# A nanobody against the ascorbate-specific PTS system EIIA component

The binder covers a surface of helices and loops, with a little strand, on the ascorbate-specific PTS system EIIA component from Mycoplasmoidales. All structures and binding effects here are computed; none come from measurements.

Target sequence: MTSNDLIAFHKGNISWQESIRLAVSLLVKNNIAESGLADEIIKSTLKYGPYYVIAEKVALAHTAVCEYNKKPGMSLVIFENAIKFSENQKHEVNLLFCMSAIDSDSHMGILQKFANTLSQKDIVSKILNESDKTKIYEIFKGLI

Starting nanobody: EVQLVESGGGLVQAGGSLRLSCVASGIRYYETQRAWYRQPPGNERDWVATIWRWQDLEADSVKGRFTVSRDNAKNTLYLQMNSLEPEDTATYYCWDDNTAIWGQGTLVTVSS

Modelled complex:
């Protein structure tokens, strides 16, 4: 696996459901998750709302550990046009991460690294202005 | 044993305020994503607000009126509810993302 297998850019408009399927597809390609994970995340979103929209422009798509989680890992899809997870502008997303965890420890390990990376100053705008996947991979080294 | 215990519910007049608490025990990682949900009578459970580390987000229906916060030393999650309306009447539940555990709920009734 090279630096570009878990990060994708997307142009055009796409539904939040299809954005989840796209982010999960990167995990499936890399044997980190099975495609059923997308259906579980979508089902959880419909039942509970977009609880994983965690900051302006940023979501960390996931659900409770399930049979479709094969390995700990994360994908990122970067959307030129914001994904609307609701009518609320705060629920608009340009950076869609998707997480797979196999237990509470791997779940927390991913969250801690993710939070530390995303708390860097101006990191969201830096990523959005970067067109070189290799540079984006370096920001997330050890996570993606 | 992982456990979440909500408290602070009760009867309050419209326009009033209420502060809910959720004490966690047996949870090793205090930096997990935590959330409040509510279940109005006869309805499904709806998301209210989420806090994770330094970031928080609230549902449209409570925007500007409810604030989620936490006290890591007490392993406690709070929901400050202001400008309460009868539509806010619900059982309020605490949830932990890492363990996928729910609390038992605390009933909030807002009278007109």
């Amino acid at each position: 696996m090279t630096s570009n297998d878990l990060i994708a850019f997307h142009k055009g408009n796409i539904s939040w459901q299809e954005s989840i399927r796209l982010a999960v597809s990167l995990l499936v390609k890399n044997n980190i998750a099975e495609s059923g994970l997308a259906d579980e995340i979508i089902k959880s979103t419909l039942k509970y709302g977009p609880y994983y929209v965690i900051a302006e422009k940023v979501a960390l798509a996931h659900t409770a550990v399930c049979e479709y989680n094969k390995k700990p890992g994360m994908s990122l899809v970067i959307f030129e046009n914001a994904i609307k997870f609701s009518e609320n502008q705060k629920h608009e997303v340009n950076l869609l991460f998707c997480m797979s965890a196999i237990d509470s420890d791997s779940h927390m390990g991913i969250l801690q690294k993710f939070a530390n990376t995303l708390s860097q100053k101006d990191i969201v705008s830096k990523i959005l202005n970067e067109s070189d996947k290799t540079k984006i991979y370096e920001i997330f080294k050890g996570l993606i | 044993e992982v456990q979440l215990v909500e408290s602070g519910g009760g009867l309050v007049q419209a326009g009033g305020s209420l502060r809910l608490s959720c004490v966690a025990s047996g949870i090793r990682y205090y930096e997990t994503q935590r959330a409040w949900y509510r279940q109005p009578p006869g309805n499904e459970r709806d998301w209210v607000a989420t806090i994770w580390r330094w970031q928080d987000l609230e549902a449209d229906s409570v925007k500007g009126r409810f604030t989620v916060s936490r006290d890591n030393a007490k392993n406690t999650l709070y929901l400050q509810m202001n400008s309460l309306e009868p539509e806010d009447t619900a059982t309020y539940y605490c949830w932990d993302d890492n363990t996928a555990i729910w609390g038992q709920g605390t009933l909030v009734t807002v009278s007109s």

Residues are numbered sequentially along each chain, without antibody conventions. Mutations are always in the binder, and each mutant is built on and compared with the incumbent, the best design so far.

## The binding loops

The starting design has no reliable placement on the target. Does putting tyrosine in place of Thr32 (CDR1) and tryptophan in place of both Glu58 (CDR2) and Asp97 (CDR3) weaken or strengthen binding?

Prediction: It weakens. The mutant is not reliably placed either, so contacts offer no explanation.

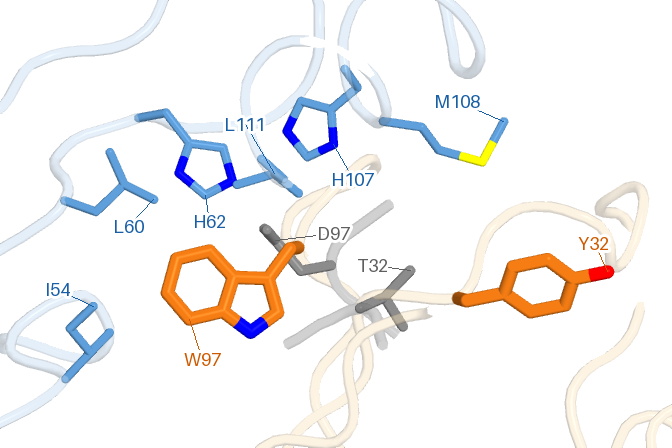
Tryptophan in place of Asp97 and tyrosine in place of Thr32 near target His62, His107 and Leu111, with old side chains gray, new ones orange and target residues blue. In every panel, a dashed line is a polar contact in that particular model; some don't hold up in repeat predictions, and the text doesn't count them.

Would aspartate in place of Thr50 and arginine in place of Leu57 (both CDR2), with leucine in place of Ala100 (CDR3), mature affinity? None has known contacts.

Prediction: No, affinity erodes. The binding mode remains uncertain, as does the cause.

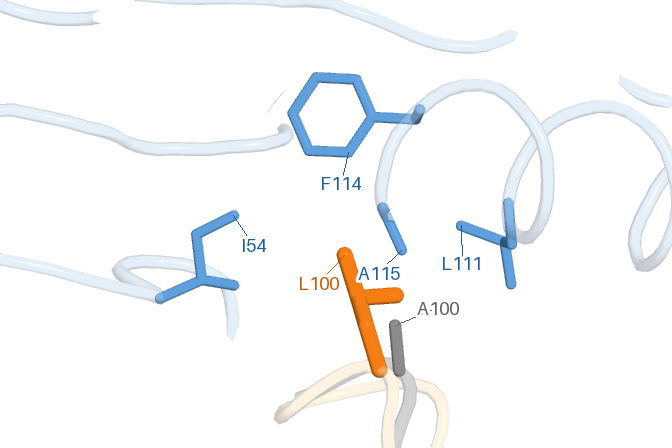
Leucine in place of Ala100, with target Ile54, Leu111 and Phe114.

Up, down or flat: how does binding respond to tryptophan in place of Gln33 (CDR1), serine in place of Trp54 and leucine in place of Gln55 (both CDR2), again without known contacts?

Prediction: Up, and this becomes the incumbent. A defined pose appears, with Trp33 against target Tyr52, Ile54, Leu60, His62 and Leu111. Ser54 has no lasting contact and Leu55 grazes target Ile54. A large ring on this mostly nonpolar patch is a plausible anchor, though the mutations are not tested separately.

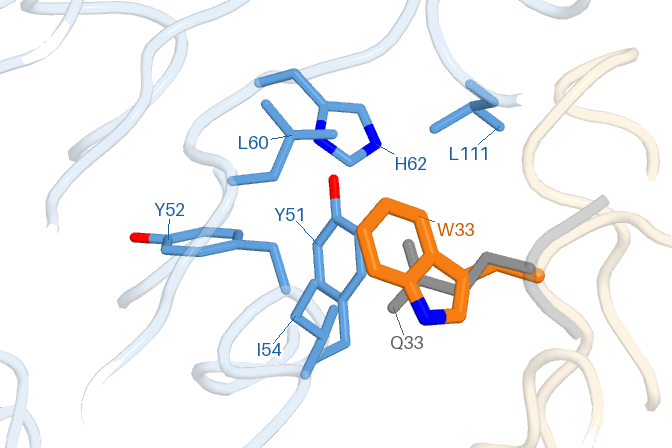
Tryptophan in place of Gln33, with target Tyr52, Ile54, Leu60, His62 and Leu111.

Suppose the binder has asparagine in place of Tyr30, threonine in place of Asp56 and tyrosine in place of Glu58, replacing residues that lack steady target contacts. Is it a poorer binder?

Prediction: No, about as good, and the incumbent stays. The new residues also stay clear of the target, which probably explains the indifference.

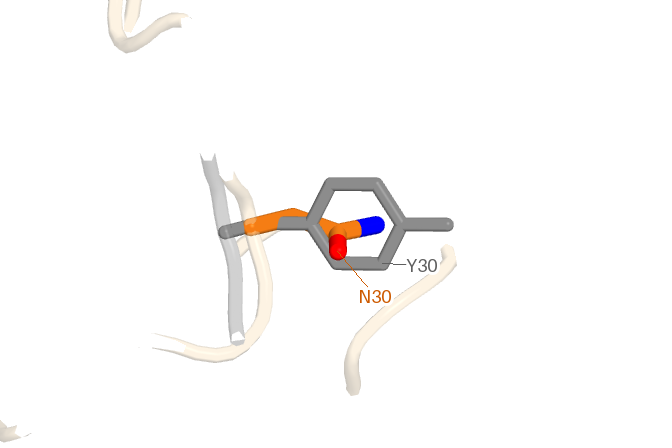
Asparagine in place of Tyr30, with no target residue near enough to draw.

## CDR3 and the target's histidines

Binder Leu57 rests on target Lys90, while Asp97 packs against and hydrogen-bonds to target His62 and His107. Claim: tyrosine in place of Leu57 with glutamate in place of Asp97 makes a better binder. Agree or disagree?

Prediction: Disagree; it binds far worse and loses its defined pose. Glutamate keeps the charge, but its extra length may not suit the histidines here. Tyr57 could also be responsible.

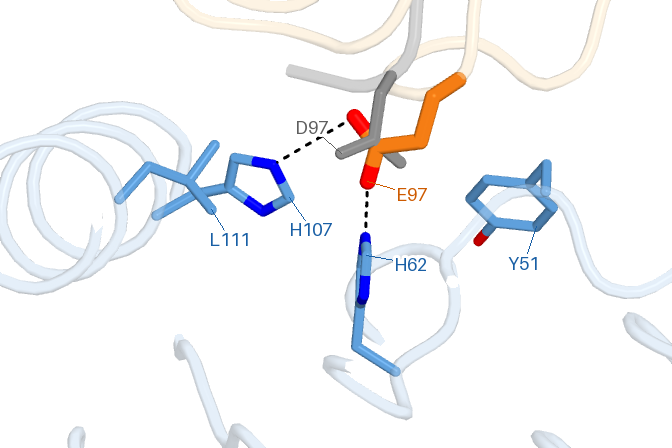
Glutamate in place of Asp97, with target His62 and His107.

In CDR1, Arg28 forms a salt bridge with target Asp105, and Tyr29 hydrogen-bonds to it and touches target Met108. If I put isoleucine in place of Arg28, proline in place of Tyr29 and threonine in place of the histidine-bound Asp97, does binding go down?

Prediction: Yes, sharply, with no dependable pose. Removing polar partners at two sites is a likely cause.

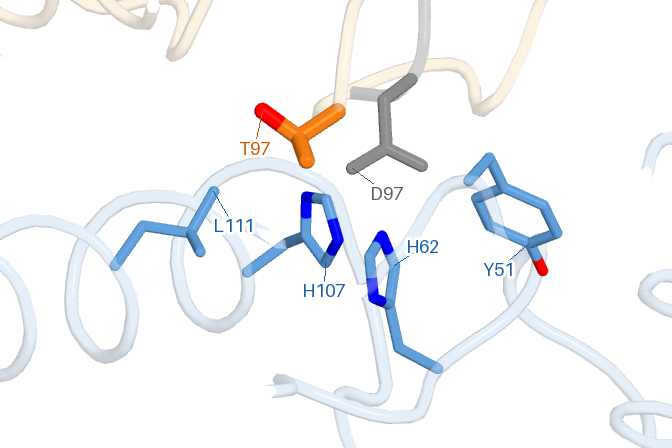
Threonine in place of Asp97, with target His62 and His107.

Binder Ala100 just brushes target Ala64. Does arginine in place of Ala100, with valine in place of the histidine-bound Asp97, weaken or strengthen binding?

Prediction: It weakens greatly, and the pose becomes uncertain. Valine's side chain cannot hydrogen-bond to the histidines, which this incumbent may need. The arginine's own effect is unresolved.

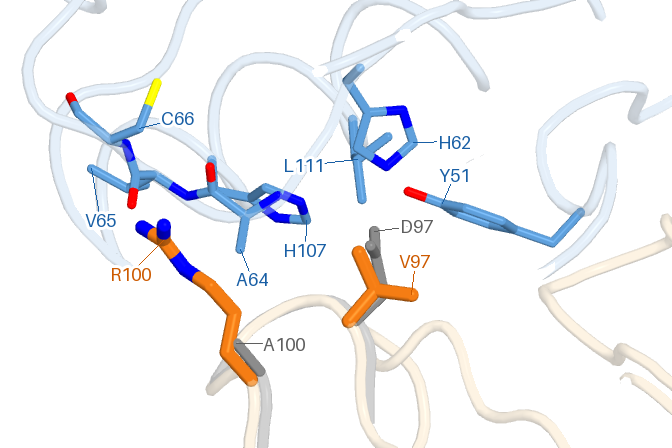
Valine in place of Asp97 and arginine in place of Ala100, overlaid on the incumbent's pose, with target His62, Ala64 and His107.

Would glutamate in place of Arg28, arginine in place of Tyr29 and asparagine in place of Asp97 mature affinity? The old residues hold target Asp105 and the two histidines.

Prediction: No, affinity erodes severely and no clear pose survives. Glu28 might repel target Asp105, and Asn97 keeps aspartate's shape without its charge.

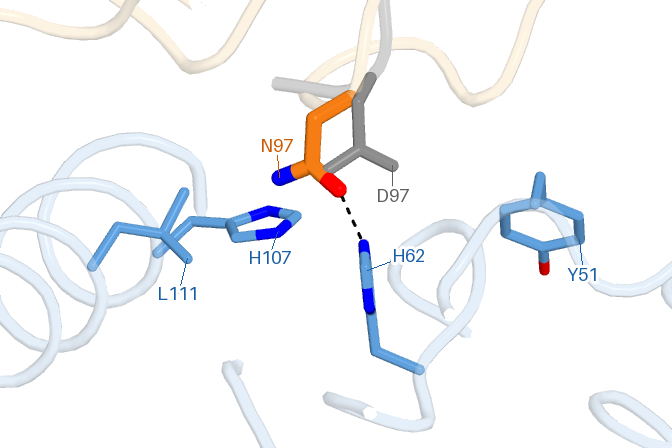
Asparagine in place of Asp97, with target His62 and His107.

Binder Asn98 hydrogen-bonds to target Ser104 and His107, beside the contacts of Tyr29 and Asp97. Up, down or flat for serine in place of Tyr29, asparagine in place of Asp97 and valine in place of Asn98?

Prediction: Down, with no trustworthy placement. Disturbing several hydrogen bonds together may be too much for this incumbent.

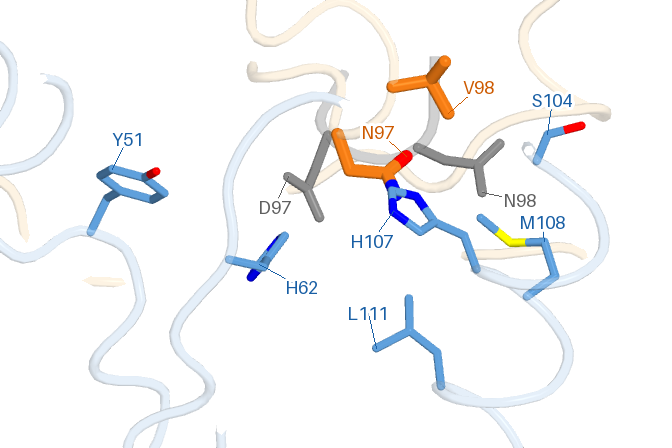
Valine in place of Asn98 and asparagine in place of Asp97, with target His62, Ser104 and His107.

Suppose threonine stands in place of Asp56, which has no steady contact, and valine in place of the histidine-bound Asp97. Is the binder poorer?

Prediction: Yes, much poorer, and the pose is lost. Thr56 also appears in the earlier neutral mutant, so suspicion falls on losing Asp97 in this setting.

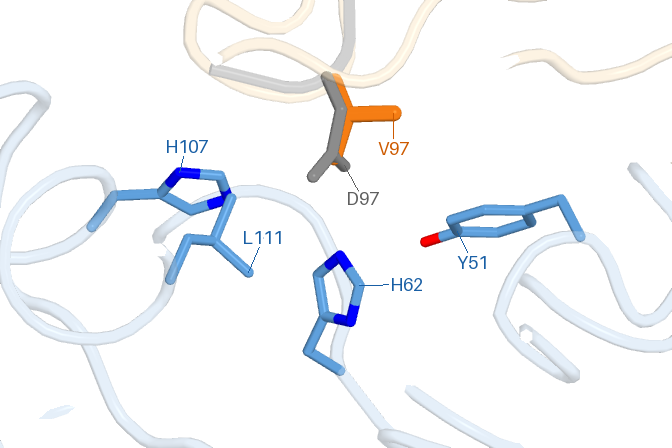
Valine in place of Asp97, overlaid on the incumbent's pose, with target His62 and His107.

## CDR2 and the target helix around Ala115

Binder Trp52 lies on target Phe114 and Ala115, Leu57 on target Lys90, and Ala100 near target Ala64. Claim: leucine in place of Trp52, glycine in place of Leu57 and arginine in place of Ala100 improve binding. Agree or disagree?

Prediction: Agree, it binds far better, and all three carry forward. Leu52 meets target Leu111, Phe114 and Ala115, while Gly57 skims target Val53 and Ile54. Arg100 hydrogen-bonds to target Ser44 and Tyr51 and packs against target Thr63 and Ala64. Binder Arg53 and Thr50 gain hydrogen bonds to target Asn116 and the Tyr51 backbone, respectively. Smaller CDR2 side chains may let the loop settle while arginine reaches polar partners that alanine cannot.

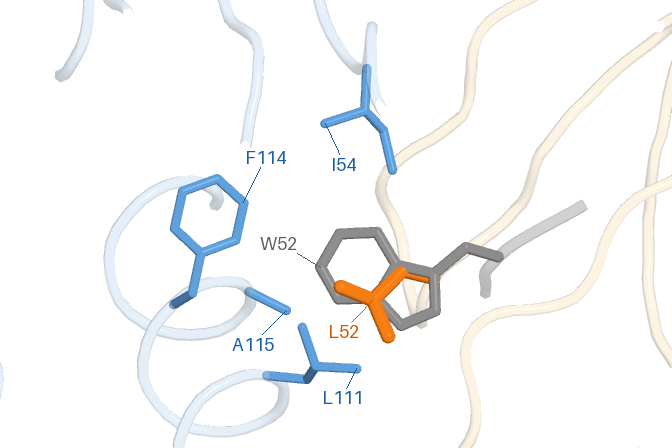
Leucine in place of Trp52, with target Leu111, Phe114 and Ala115.

Binder Thr50, Ser54 and Asn98 now hydrogen-bond to the target's Tyr51 backbone, Ser119 and Ser104, respectively. If I put tyrosine in place of Thr50, asparagine in place of Ser54 and isoleucine in place of Asn98, does binding go down?

Prediction: Yes, steeply. Tyr50 meets target Ile54, Ile98 meets target His107, and Asn54 only grazes the helix. The pose shifts, pulling binder Tyr37 off target Tyr48, perhaps because a ring is too bulky at position 50.

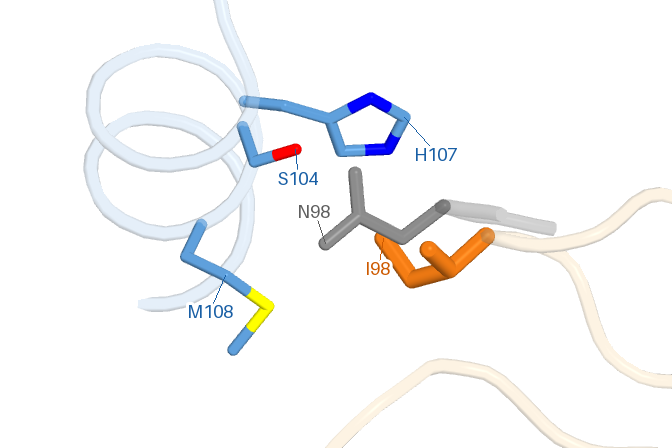
Isoleucine in place of Asn98, with target Ser104, His107 and Met108.

Binder Glu31 brushes target Met108 and Gln112, Leu52 sits on the helix, and Arg53 hydrogen-bonds to target Asn116. Do glutamine in place of Glu31, isoleucine in place of Leu52 and tyrosine in place of Arg53 weaken or strengthen binding?

Prediction: They weaken it greatly. Gln31 has no steady contact, Ile52 trades target Phe114 for Ile54, and Tyr53 lies on target Leu111 and Gln112. The missing Asn116 bond may contribute, as may Trp33 slipping off target Tyr51.

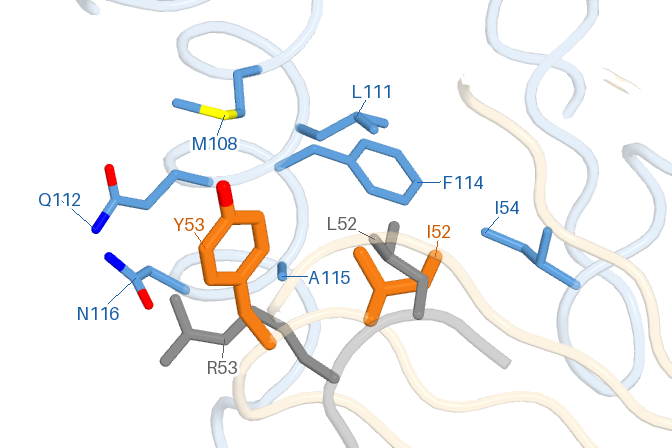
Isoleucine in place of Leu52 and tyrosine in place of Arg53, with target Leu111, Phe114 and Asn116.

Binder Arg28 now lacks steady contacts, Leu55 nestles against target Ile54, Phe114, Ala115 and Leu118, and Gly57 skims the target. Would leucine in place of Arg28, serine in place of Leu55 and methionine in place of Gly57 mature affinity?

Prediction: No, affinity erodes. In a shifted pose, Ser55 hydrogen-bonds to target Gln112 and Asn116, Met57 touches target Ala115, and Leu28 stays free. The new bonds apparently do not repay the lost hydrophobic packing.

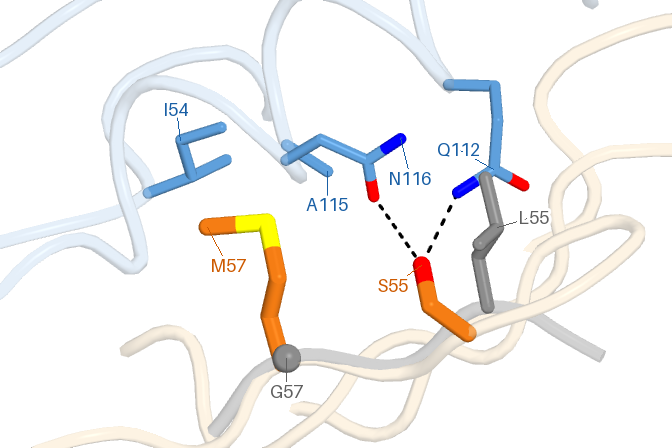
Serine in place of Leu55 and methionine in place of Gly57, with target Gln112, Ala115 and Asn116.

Binder Leu52 covers target Leu111, Phe114 and Ala115, and Asp56 makes a backbone hydrogen bond with target Ala55. Up, down or flat for aspartate in place of Leu52 and serine in place of Asp56?

Prediction: Down. Ser56 pairs with the backbone of target Ile54 instead, and Asp52 scarcely reaches target Ala115. A charge probably suits this greasy surface poorly.

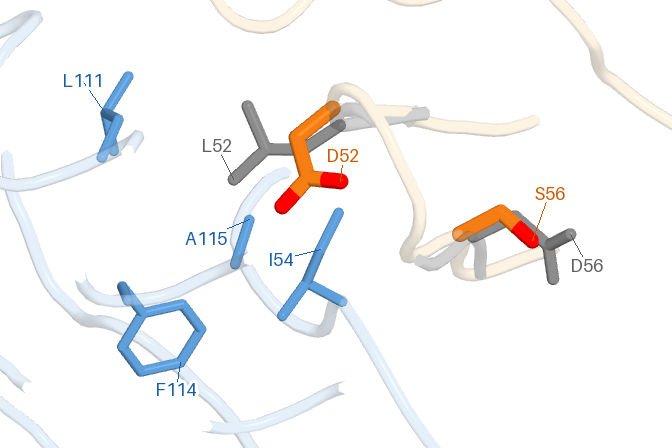
Aspartate in place of Leu52 and serine in place of Asp56, with target Ile54, Leu111, Phe114 and Ala115.

## The target's Tyr51 loop and flanking helices

Binder Arg53 bonds to target Asn116, Gly57 skims target Ile54, and Arg100 bonds to target Ser44 and Tyr51. Suppose tyrosine stands in place of both Arg53 and Gly57, and lysine in place of Arg100. Is the binder poorer?

Prediction: Yes, far poorer. Tyr53 bonds to the target's Met108 backbone, Tyr57 touches target Ile54 and Ala55, and Lys100 packs against target Tyr48, Tyr51 and Thr63. Both arginines' hydrogen bonds vanish, suggesting that positive charge alone cannot replace a guanidinium group.

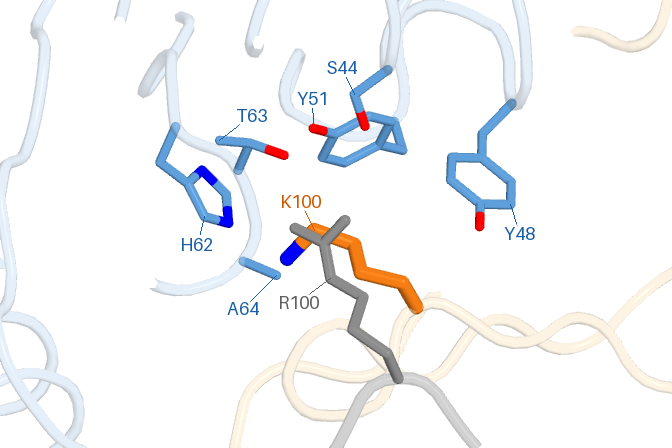
Lysine in place of Arg100, with target Ser44, Tyr48, Tyr51 and Thr63.

Binder Leu55 occupies the patch around target Ile54 and Leu118, while Asn98 bonds to target Ser104 and touches Met108. Claim: phenylalanine in place of Leu55 with isoleucine in place of Asn98 binds better. Agree or disagree?

Prediction: Agree, and this becomes the incumbent. Phe55 spans target Ile54, Ala115, Leu118 and Ser119, and Ile98 lies against target Ser104, His107 and Met108. Broader nonpolar coverage may explain the gain. The earlier loss with Ile98 may therefore stem from its companion mutations.

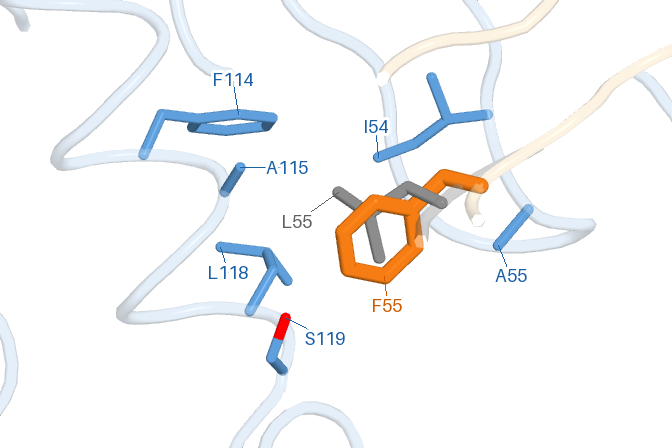
Phenylalanine in place of Leu55, with target Ile54, Ala115, Leu118 and Ser119.

Binder Thr32 grazes target Leu111, Asp56 grazes target Ile54, and Asp97 hydrogen-bonds to target Tyr51, His62 and His107. If I put proline in place of Thr32, threonine in place of Asp56 and valine in place of Asp97, does binding go down?

Prediction: No, it goes up, and all three are kept. Pro32 has no steady contact, Thr56 pairs backbones with target Ile54, and Val97 rests on target Tyr51. Thr56 and Val97 together fared far worse earlier, so the intervening mutations, or proline stiffening CDR1, may make Asp97's bonds dispensable.

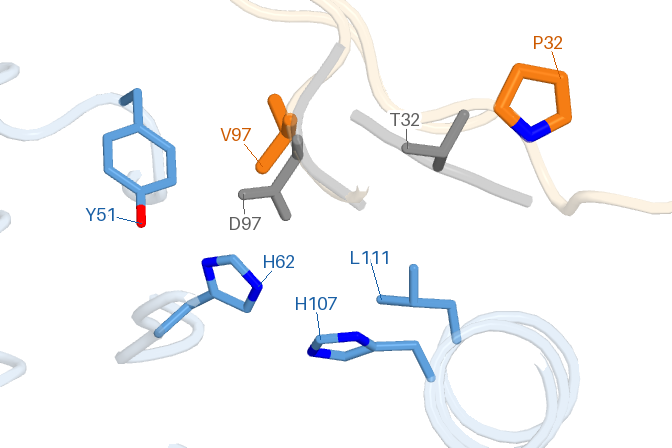
Valine in place of Asp97 and proline in place of Thr32, with target Tyr51, His62 and Leu111.

## What the target wants

This last mutant is the best overall, with a confidently modelled interface and far better predicted binding than the start.

Final nanobody: EVQLVESGGGLVQAGGSLRLSCVASGIRYYEPWRAWYRQPPGNERDWVATILRSFTGEADSVKGRFTVSRDNAKNTLYLQMNSLEPEDTATYYCWDVITRIWGQGTLVTVSS

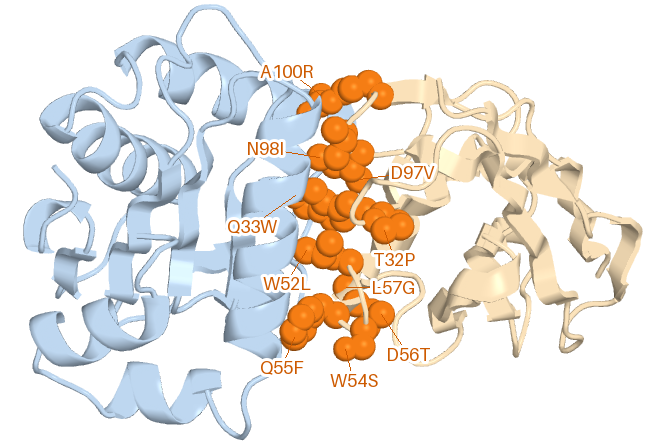
The final complex, target pale blue and binder pale orange, with side chains that differ from the start as orange spheres.

The predictions favor a hydrophobic center, with binder Trp33 on the patch around target Tyr52, Ile54 and Leu111. They favor leucine at binder position 52 and phenylalanine at 55 against the target helix carrying Phe114, Ala115 and Leu118, and isoleucine at 98 against target His107 and Leu111. Unchanged binder residues Tyr37, Trp47, Trp95 and Trp102 add aromatic packing around target Tyr48 and Tyr51.

The favored polar contacts come from binder Arg53 to target Asn116, Arg100 to target Ser44 and Tyr51, and Thr50 and Thr56 to the target's backbone.

Mutants with aspartate at binder position 52, serine at 55, tyrosine at 50 or 53, bulk at 57 or lysine at 100 are predicted to bind worse, though each carries other mutations too. Position 97 depends on context: the predictions favor keeping aspartate in the early interface and accept valine once the surrounding loops have changed.